Interviewer: What is the target?

Designer: Cyclic pyranopterin monophosphate synthase, an enzyme of molybdenum cofactor biosynthesis. The site is a largely hydrophobic helical surface with charged edges, beside a strand.

Interviewer: The target sequence is: MELTHFDKDGNARMVDVGHKAITDRMAVAEGFITVNETIYKRIEEGTMKKGDVLSVAQLAAIMGAKQTSQLIPLCHPLALTKVDVHCQLVPDTWQIKITAMVKTRGQTGVEMEALTAVHVGLLTIYDMCKAVDKGMVIGPIYLVEKDGGKSGHFIRREAVDRNIHR

The starting design, an 84-residue minibinder, is: MSMSDDSPNFEDIEEIIEIVREKMQAGEADSAEEVVSEKIPNLTIAALRLLLSVFDHRLDEEPDNQVLIKVIRALKRELRRKSR

A model of the two together, with the target as the first chain:
Amino acid sequence: MELTHFDKDGNARMVDVGHKAITDRMAVAEGFITVNETIYKRIEEGTMKKGDVLSVAQLAAIMGAKQTSQLIPLCHPLALTKVDVHCQLVPDTWQIKITAMVKTRGQTGVEMEALTAVHVGLLTIYDMCKAVDKGMVIGPIYLVEKDGGKSGHFIRREAVDRNIHR
Amino acid sequence: MSMSDDSPNFEDIEEIIEIVREKMQAGEADSAEEVVSEKIPNLTIAALRLLLSVFDHRLDEEPDNQVLIKVIRALKRELRRKSR
Repeated sequence: MELTHFDKDGNARMVDVGHKAITDRMAVAEGFITVNETIYKRIEEGTMKKGDVLSVAQLAAIMGAKQTSQLIPLCHPLALTKVDVHCQLVPDTWQIKITAMVKTRGQTGVEMEALTAVHVGLLTIYDMCKAVDKGMVIGPIYLVEKDGGKSGHFIRREAVDRNIHR
Repeated sequence: MSMSDDSPNFEDIEEIIEIVREKMQAGEADSAEEVVSEKIPNLTIAALRLLLSVFDHRLDEEPDNQVLIKVIRALKRELRRKSR
């Protein structure tokens, strides 16, 4: 048991802890905004006055993923190798779903980047539609999957209740 | 290593948005129009329409903002030029 030696510099000996492997890392997050029928139909038909709400939300989500380290205290800037954002209409509940998949090659995971992308995309939908209805509800938002690094593979297996009514 | 899945020039769009944000904070409408006019000829029609959606929405929030008014005018001029 040699850990008593000098742990004060410790750390070269904790090389495995201090020098995480550079690996391919990915994360997927998703989330919802509940709108009303009027907003939903206008987005579906492309008749919102200010153009394509979903394309602006996609842009904002990508920008949000890249700016995560400026928003989350002590989060390190990462060189993202992929940010893929998909917006999907959910008619049974008047919802819009945003899914973000983020990849990097590095020493830390990208779950915060994926979650931030979804948050910012949903906020952007709210902002663009709020003149029609301020009663929209953002949520839930959650991590769906992550992989890479020593913590292993996470996949969300249980459904998340996305219904806000009843 | 591919950065994106065929996304058109999001980095150029982001740069223009940040330039306009800085000009709005400084109140420099003529400078904003000049800088934006120099950068937008290289954008696709899809990118121009996306920028218009962003800026038109903000102009509704700030209808007297001279930076937004002039930048939107430049974007519409370029879109007309590319569309015939």

How do they meet?

Designer: The binder's first and third helices cover the target's Val56, Leu59, Ile62 and Met63, with salt bridges around the rim. Every structure and binding outcome here is computed, not measured.

Interviewer: Take H57S. The binder's His57 rests against the target's Lys50, Asp127 and Met128 and hydrogen-bonds to Asp127. What does the change do to the interaction?

Designer: It is predicted to loosen it, and the mutant has no reliable placement. Serine is probably too small to cover that patch.

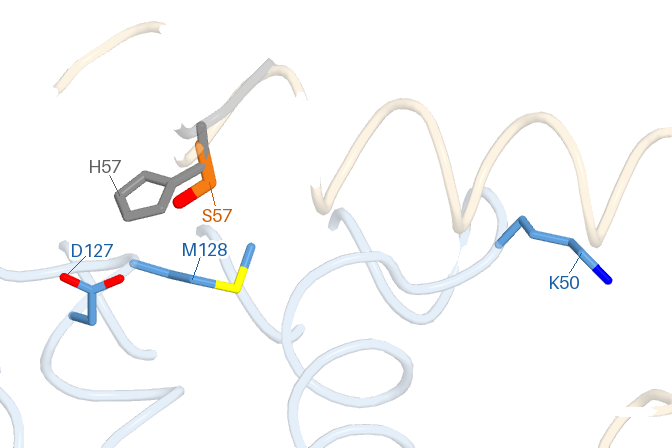
H57S beside target Lys50, Asp127 and Met128, with the old side chain gray, the new one orange and target residues blue. The close-ups each come from a single predicted structure, whose polar contacts are dashed; the description keeps to bonds found in a majority of the models.

Interviewer: The binder's Met1 has no lasting contact. Is the M1N mutant worse at binding than the baseline?

Designer: No, they're predicted to be comparable. Asn1 only grazes the target's Ile62 and Asp84, so the baseline stays.

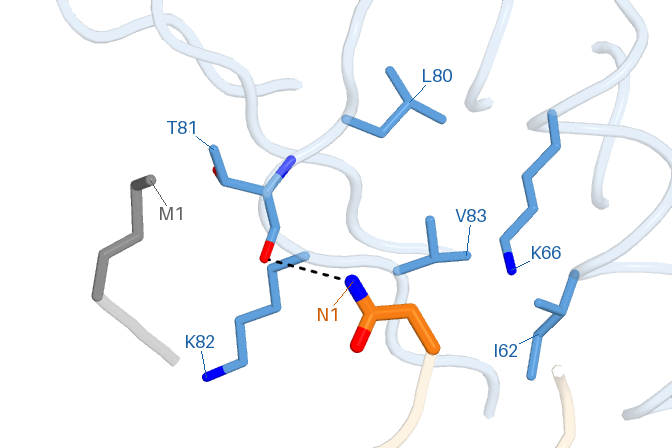
M1N near target Ile62, Lys82 and Val83, with the old binder overlaid on the new pose.

Interviewer: The binder's Arg58 forms a salt bridge with target Asp127. With R58N, would the complex be more or less stable?

Designer: About equally stable in the model, so Arg58 stays. The bridge disappears and binder Glu61 ends up near the like-charged Asp127, which suggests these rim charges count for little.

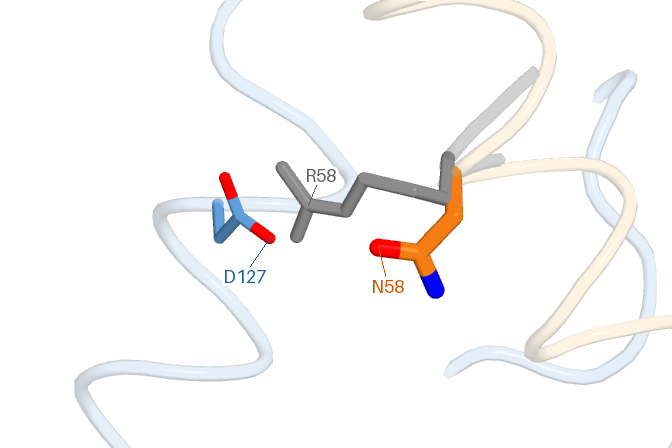
R58N beside target Asp127.

Interviewer: What does M3L do to the interaction? The binder's Met3 just brushes target Val83.

Designer: It tightens the predicted interaction and becomes the baseline. The pose shifts: Leu3 nestles against the target's Gln58, Leu59 and Ile62, and its backbone pairs with Val85. Binder Met1 gains backbone hydrogen bonds to target Gln58 and His86, while the helices give up some contact with Met63 and Lys50. The branched hydrophobic side chain seems to anchor the N-terminus along the target's strand.

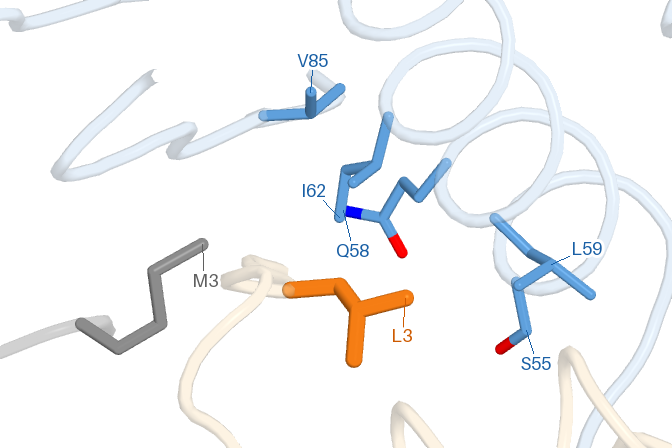
M3L among target Gln58, Leu59, Ile62 and Val85, with the old binder overlaid on the new pose.

Interviewer: The binder's Ile17 only skims target Leu59. Does I17A bind worse than the baseline?

Designer: Yes, far worse by prediction, with no dependable pose. So light a contact doesn't explain that; Ile17 may support the binder's own helix packing.

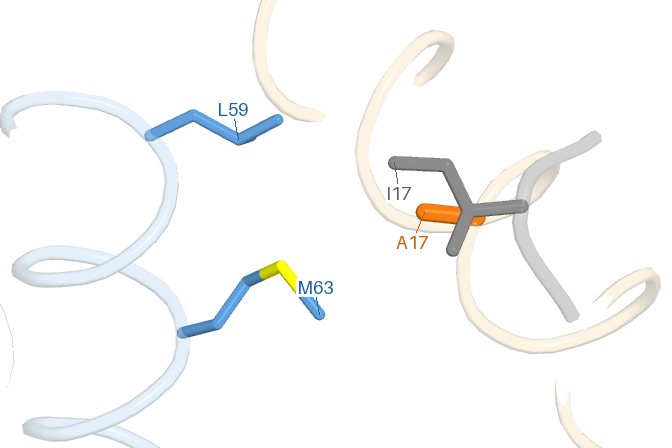
I17A near target Leu59 and Met63.

Interviewer: Consider L3E, S4Y, E14F and L50V together. Leu3 sits against the target's Gln58, Leu59 and Ile62, Ser4 hydrogen-bonds to Val83 and Asp84, Glu14 bridges to Lys66, and Leu50 covers Ser55, Val56 and Leu59. More stable or less?

Designer: Much less stable, as modelled. The pose moves, and Glu3 and Tyr4 lose hold. Phe14 spreads over the target's Leu59, Ile62, Met63 and Lys66, but Val50 reaches only Leu59. Losing the N-terminal anchor plausibly contributes, though no single change can be blamed.

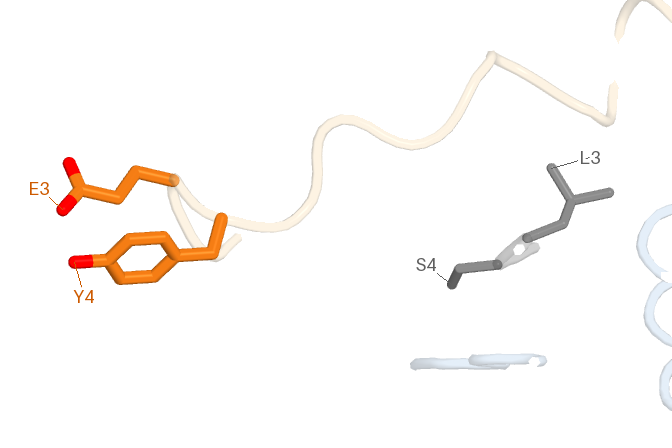
L3E and S4Y, with the old binder overlaid on the new pose and no target residue close enough to draw.

Interviewer: What does L3T alone do, replacing the leucine that lies on target Gln58, Leu59 and Ile62?

Designer: It loosens the modelled interaction. The pose shifts, Thr3 finds no stable partner, and binder Met1 loses its bonds to target Gln58 and His86. Threonine is likely too short and polar to hold the segment down.

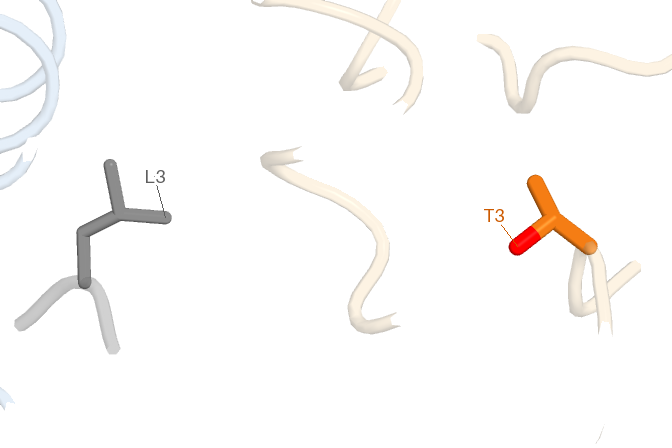
L3T, with the old binder overlaid on the new pose and no target residue close enough to draw.

Interviewer: Now L3N, S4L, F10D and I17H. Leu3 and Ser4 bond to the target's strand, Phe10 lies on Leu59 and Ile62, and Ile17 grazes Leu59. Is this mutant worse than the baseline?

Designer: Yes, it's predicted to be far worse, and its placement is uncertain. Putting polar or charged groups against a hydrophobic surface is a likely cause, but the changes can't be separated.

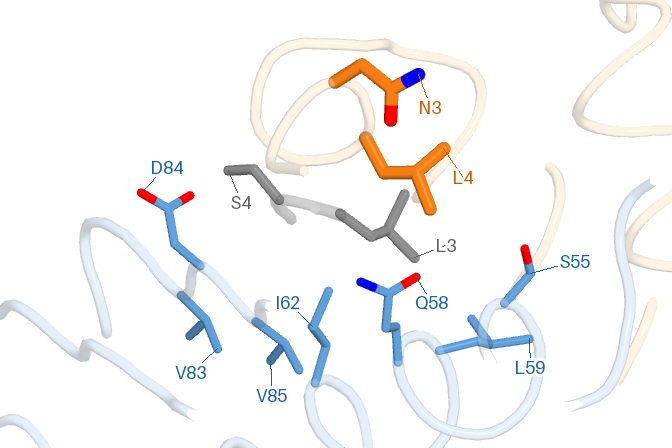
L3N and S4L near target Gln58, Leu59, Ile62 and Val83 to Val85, with the mutant overlaid on the earlier pose.

Interviewer: The binder's Asp6 makes a salt bridge with target Lys82. Would D6E leave the complex more or less stable?

Designer: Less stable, the prediction says. Glu6 keeps the charge but loses the bridge, the pose shifts, and binder Met1 loses its backbone bonds to target Gln58, His86 and Cys87. The extra length may spoil the segment's alignment.

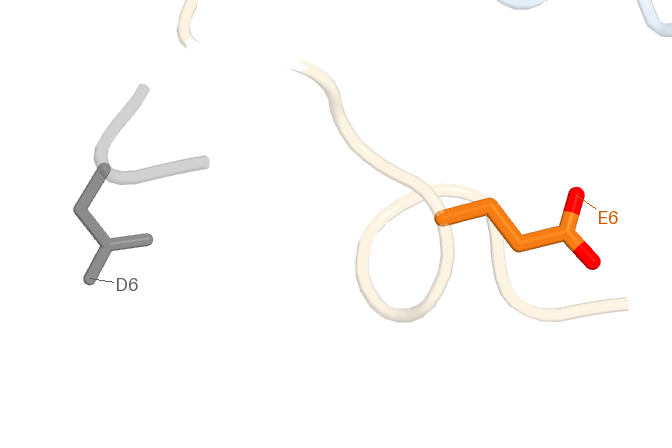
D6E, with the old binder overlaid on the new pose and no target residue close enough to draw.

Interviewer: Take M1E, S2I, S4F and R58F. Met1 touches the target's Leu54 and Ser55 and bonds to Gln58, His86 and Cys87. Ser2 bonds to His86, Ser4 to Val83 and Asp84, and Arg58 bridges to Asp127. What happens to the interaction?

Designer: It loosens greatly in the model. Glu1 bonds to His86, Ile2 makes only glancing contacts, Phe4 moves to the target's Ser55 and Gln58, and Phe58 holds nothing. Binder Leu3 and Asp5 lose their backbone pairing with Val85 and Val83, so the combination probably disrupts the strand.

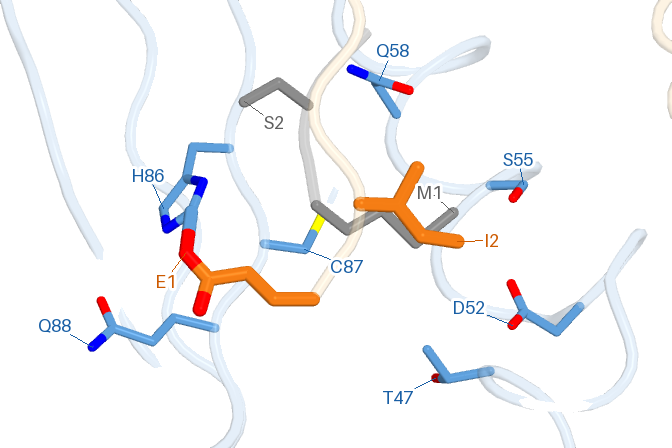
M1E and S2I near target Asp52, Ser55, Gln58, His86 and Cys87.

Interviewer: What about M1N on this baseline, where Met1 touches target Leu54 and Ser55 and bonds to Gln58, His86 and Cys87? Is it worse?

Designer: No, it's predicted to bind better, and it's carried forward. Asn1 keeps the backbone bonds and drops the packing, so the contacts don't explain the gain. The same change was neutral before Leu3 arrived, which suggests its value depends on where the terminus sits.

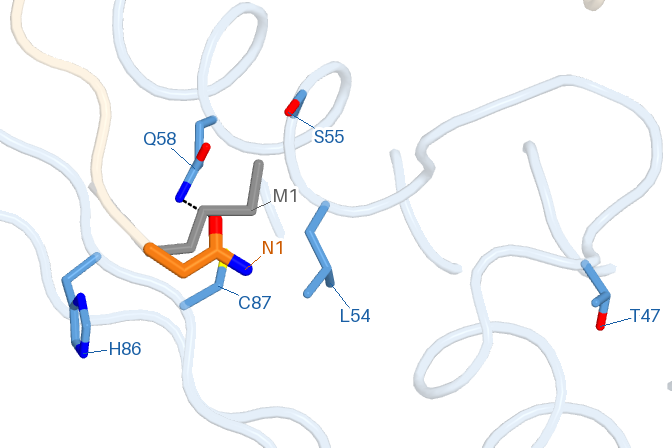
M1N near target Leu54, Ser55, Gln58, His86 and Cys87.

Interviewer: The binder's Asp5 touches target Lys82 and Val83 and bonds to Val83's backbone. More or less stable with D5T?

Designer: About equally stable by prediction, so the baseline stands. Thr5 loses Lys82 but keeps the bonds to Val83, which seem to matter more than the charge.

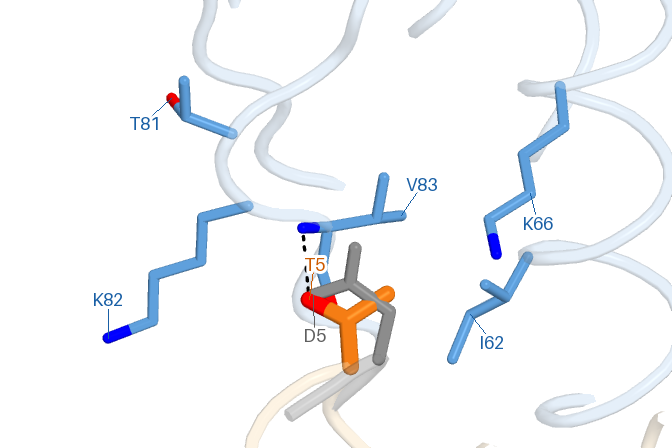
D5T beside target Lys82 and Val83.

Interviewer: Combine D5T with E18Y, D56S and H57F. Asp5 pairs with the target's Val83, Glu18 brushes Met63, Asp56 has no regular partner, and His57 bonds to Asp127 and touches Met128. What does that do?

Designer: It tightens the computed interaction, and all four changes enter the baseline. Thr5 keeps the pairing, Tyr18 lies on the target's Met63 and hydrogen-bonds to Gln67, Ser56 stays free, and Phe57 covers Asp127 and Met128. Binder Arg58 and Glu61 lose their salt bridges. Aromatic packing may supply the gain, but only D5T has been seen alone.

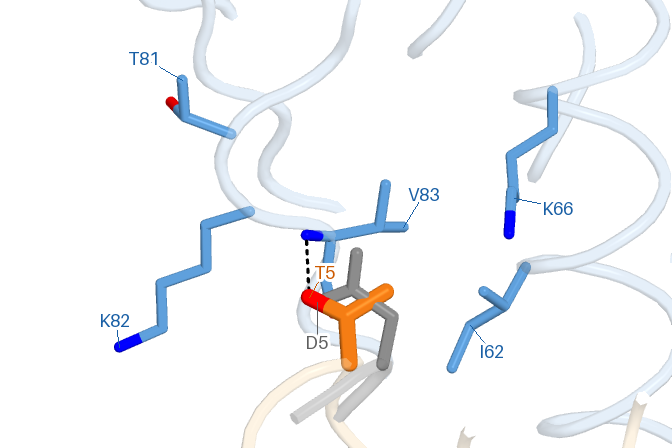
D5T, one of the combined changes, beside target Lys82 and Val83.

Interviewer: The binder's Phe57 rests on target Asp127 and Met128. Is F57Y worse than the baseline?

Designer: No, predicted binding is comparable, and Phe57 stays. Tyr57 adds a hydrogen bond to Asp127, while binder Tyr18 loses its bond to Gln67. Considering serine's result too, a ring seems more important here than a hydrogen bond.

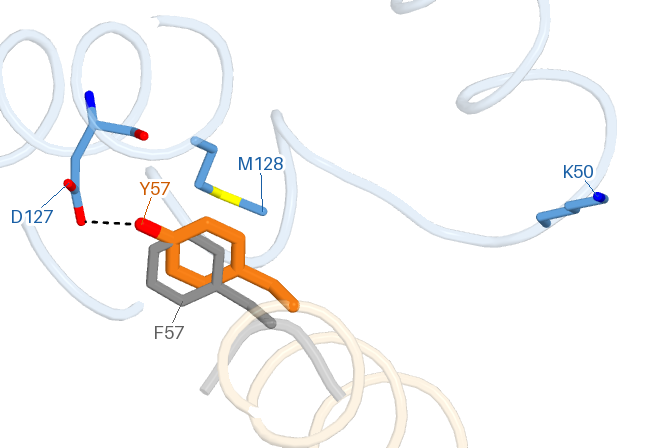
F57Y beside target Lys50, Asp127 and Met128.

Interviewer: The binder's Leu50 covers target Ser55, Val56 and Leu59. With L50A, is the complex more or less stable?

Designer: Far less stable, as computed. Ala50 scarcely reaches Leu59, and binder Ser4 loses its bond to target Val83. Alanine probably leaves a gap in the hydrophobic center.

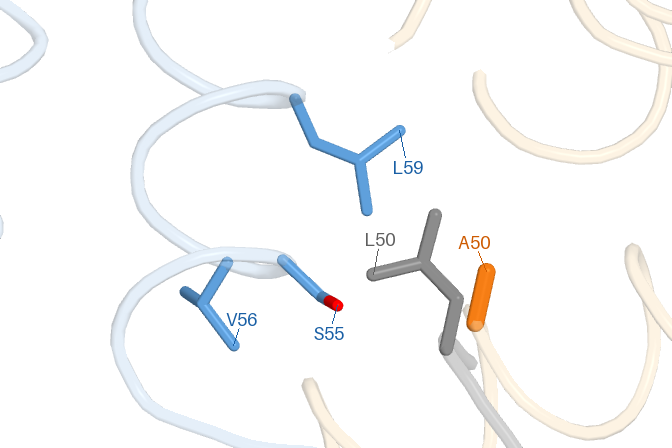
L50A beside target Ser55, Val56 and Leu59.

Interviewer: The binder's Phe10 lies against target Leu59 and Ile62. What does F10I do to the interaction?

Designer: It is predicted to tighten it, and it's kept. Yet Ile10 only grazes Ile62, and binder Ile17 loses contact with target Leu59 and Met63. The contacts don't account for the improvement.

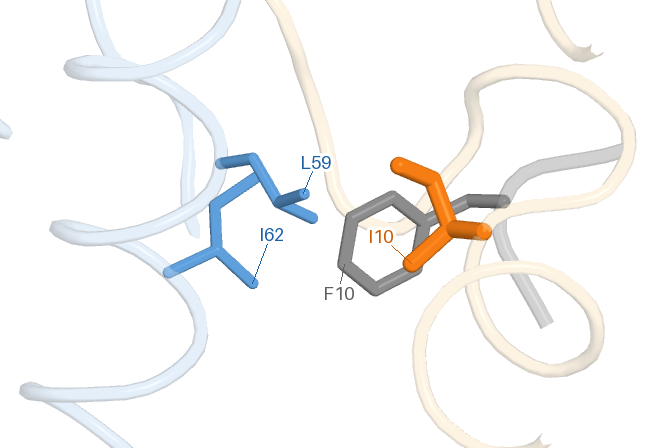
F10I near target Leu59 and Ile62.

Interviewer: Which design is best overall?

Designer: That mutant, carrying M1N, M3L, D5T, F10I, E18Y, D56S and H57F. Its interface is confidently modelled, and it's predicted to bind far better than the starting design.

Its sequence is: NSLSTDSPNIEDIEEIIYIVREKMQAGEADSAEEVVSEKIPNLTIAALRLLLSVFSFRLDEEPDNQVLIKVIRALKRELRRKSR

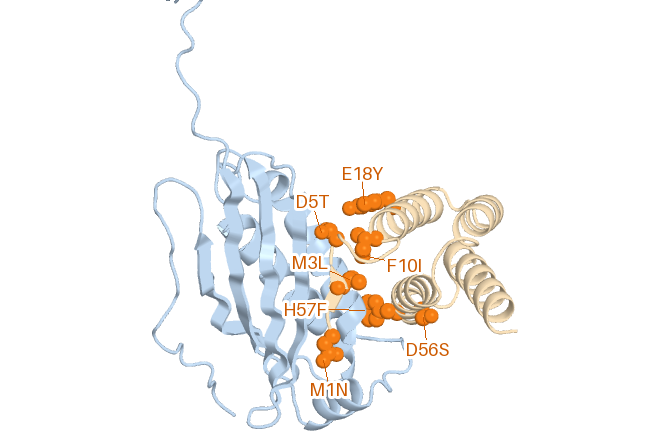
The final complex, with the target pale blue, the binder pale orange and side chains that differ from the start as orange spheres.

Interviewer: What does this target want from a binder?

Designer: The predictions favor an N-terminal segment paired with the target's backbone from Val83 to Cys87. Leu3 anchors it against Gln58, Leu59 and Ile62, with polar Asn1 ahead of it, a small hydrogen-bonding residue like Ser4, threonine or aspartate at position 5, and the short Asp6 reaching Lys82.

On the helices, they favor a leucine-sized hydrophobic side chain at binder position 50, over target Val56 and Leu59, and an aromatic ring at 57, over Asp127 and Met128. Isoleucine suits positions 10 and 17, for reasons the contacts leave open. Binder Ile13, Glu14, Tyr18 and Val54 complete the surface over the target's Val56, Leu59, Met63 and Lys66, though their separate worth is untested.

The binder's salt bridges to Asp127 and Lys130 look dispensable. What the predictions discourage is shrinking binder positions 17, 50 or 57, making position 3 polar, lengthening Asp6, or otherwise disturbing the strand pairing.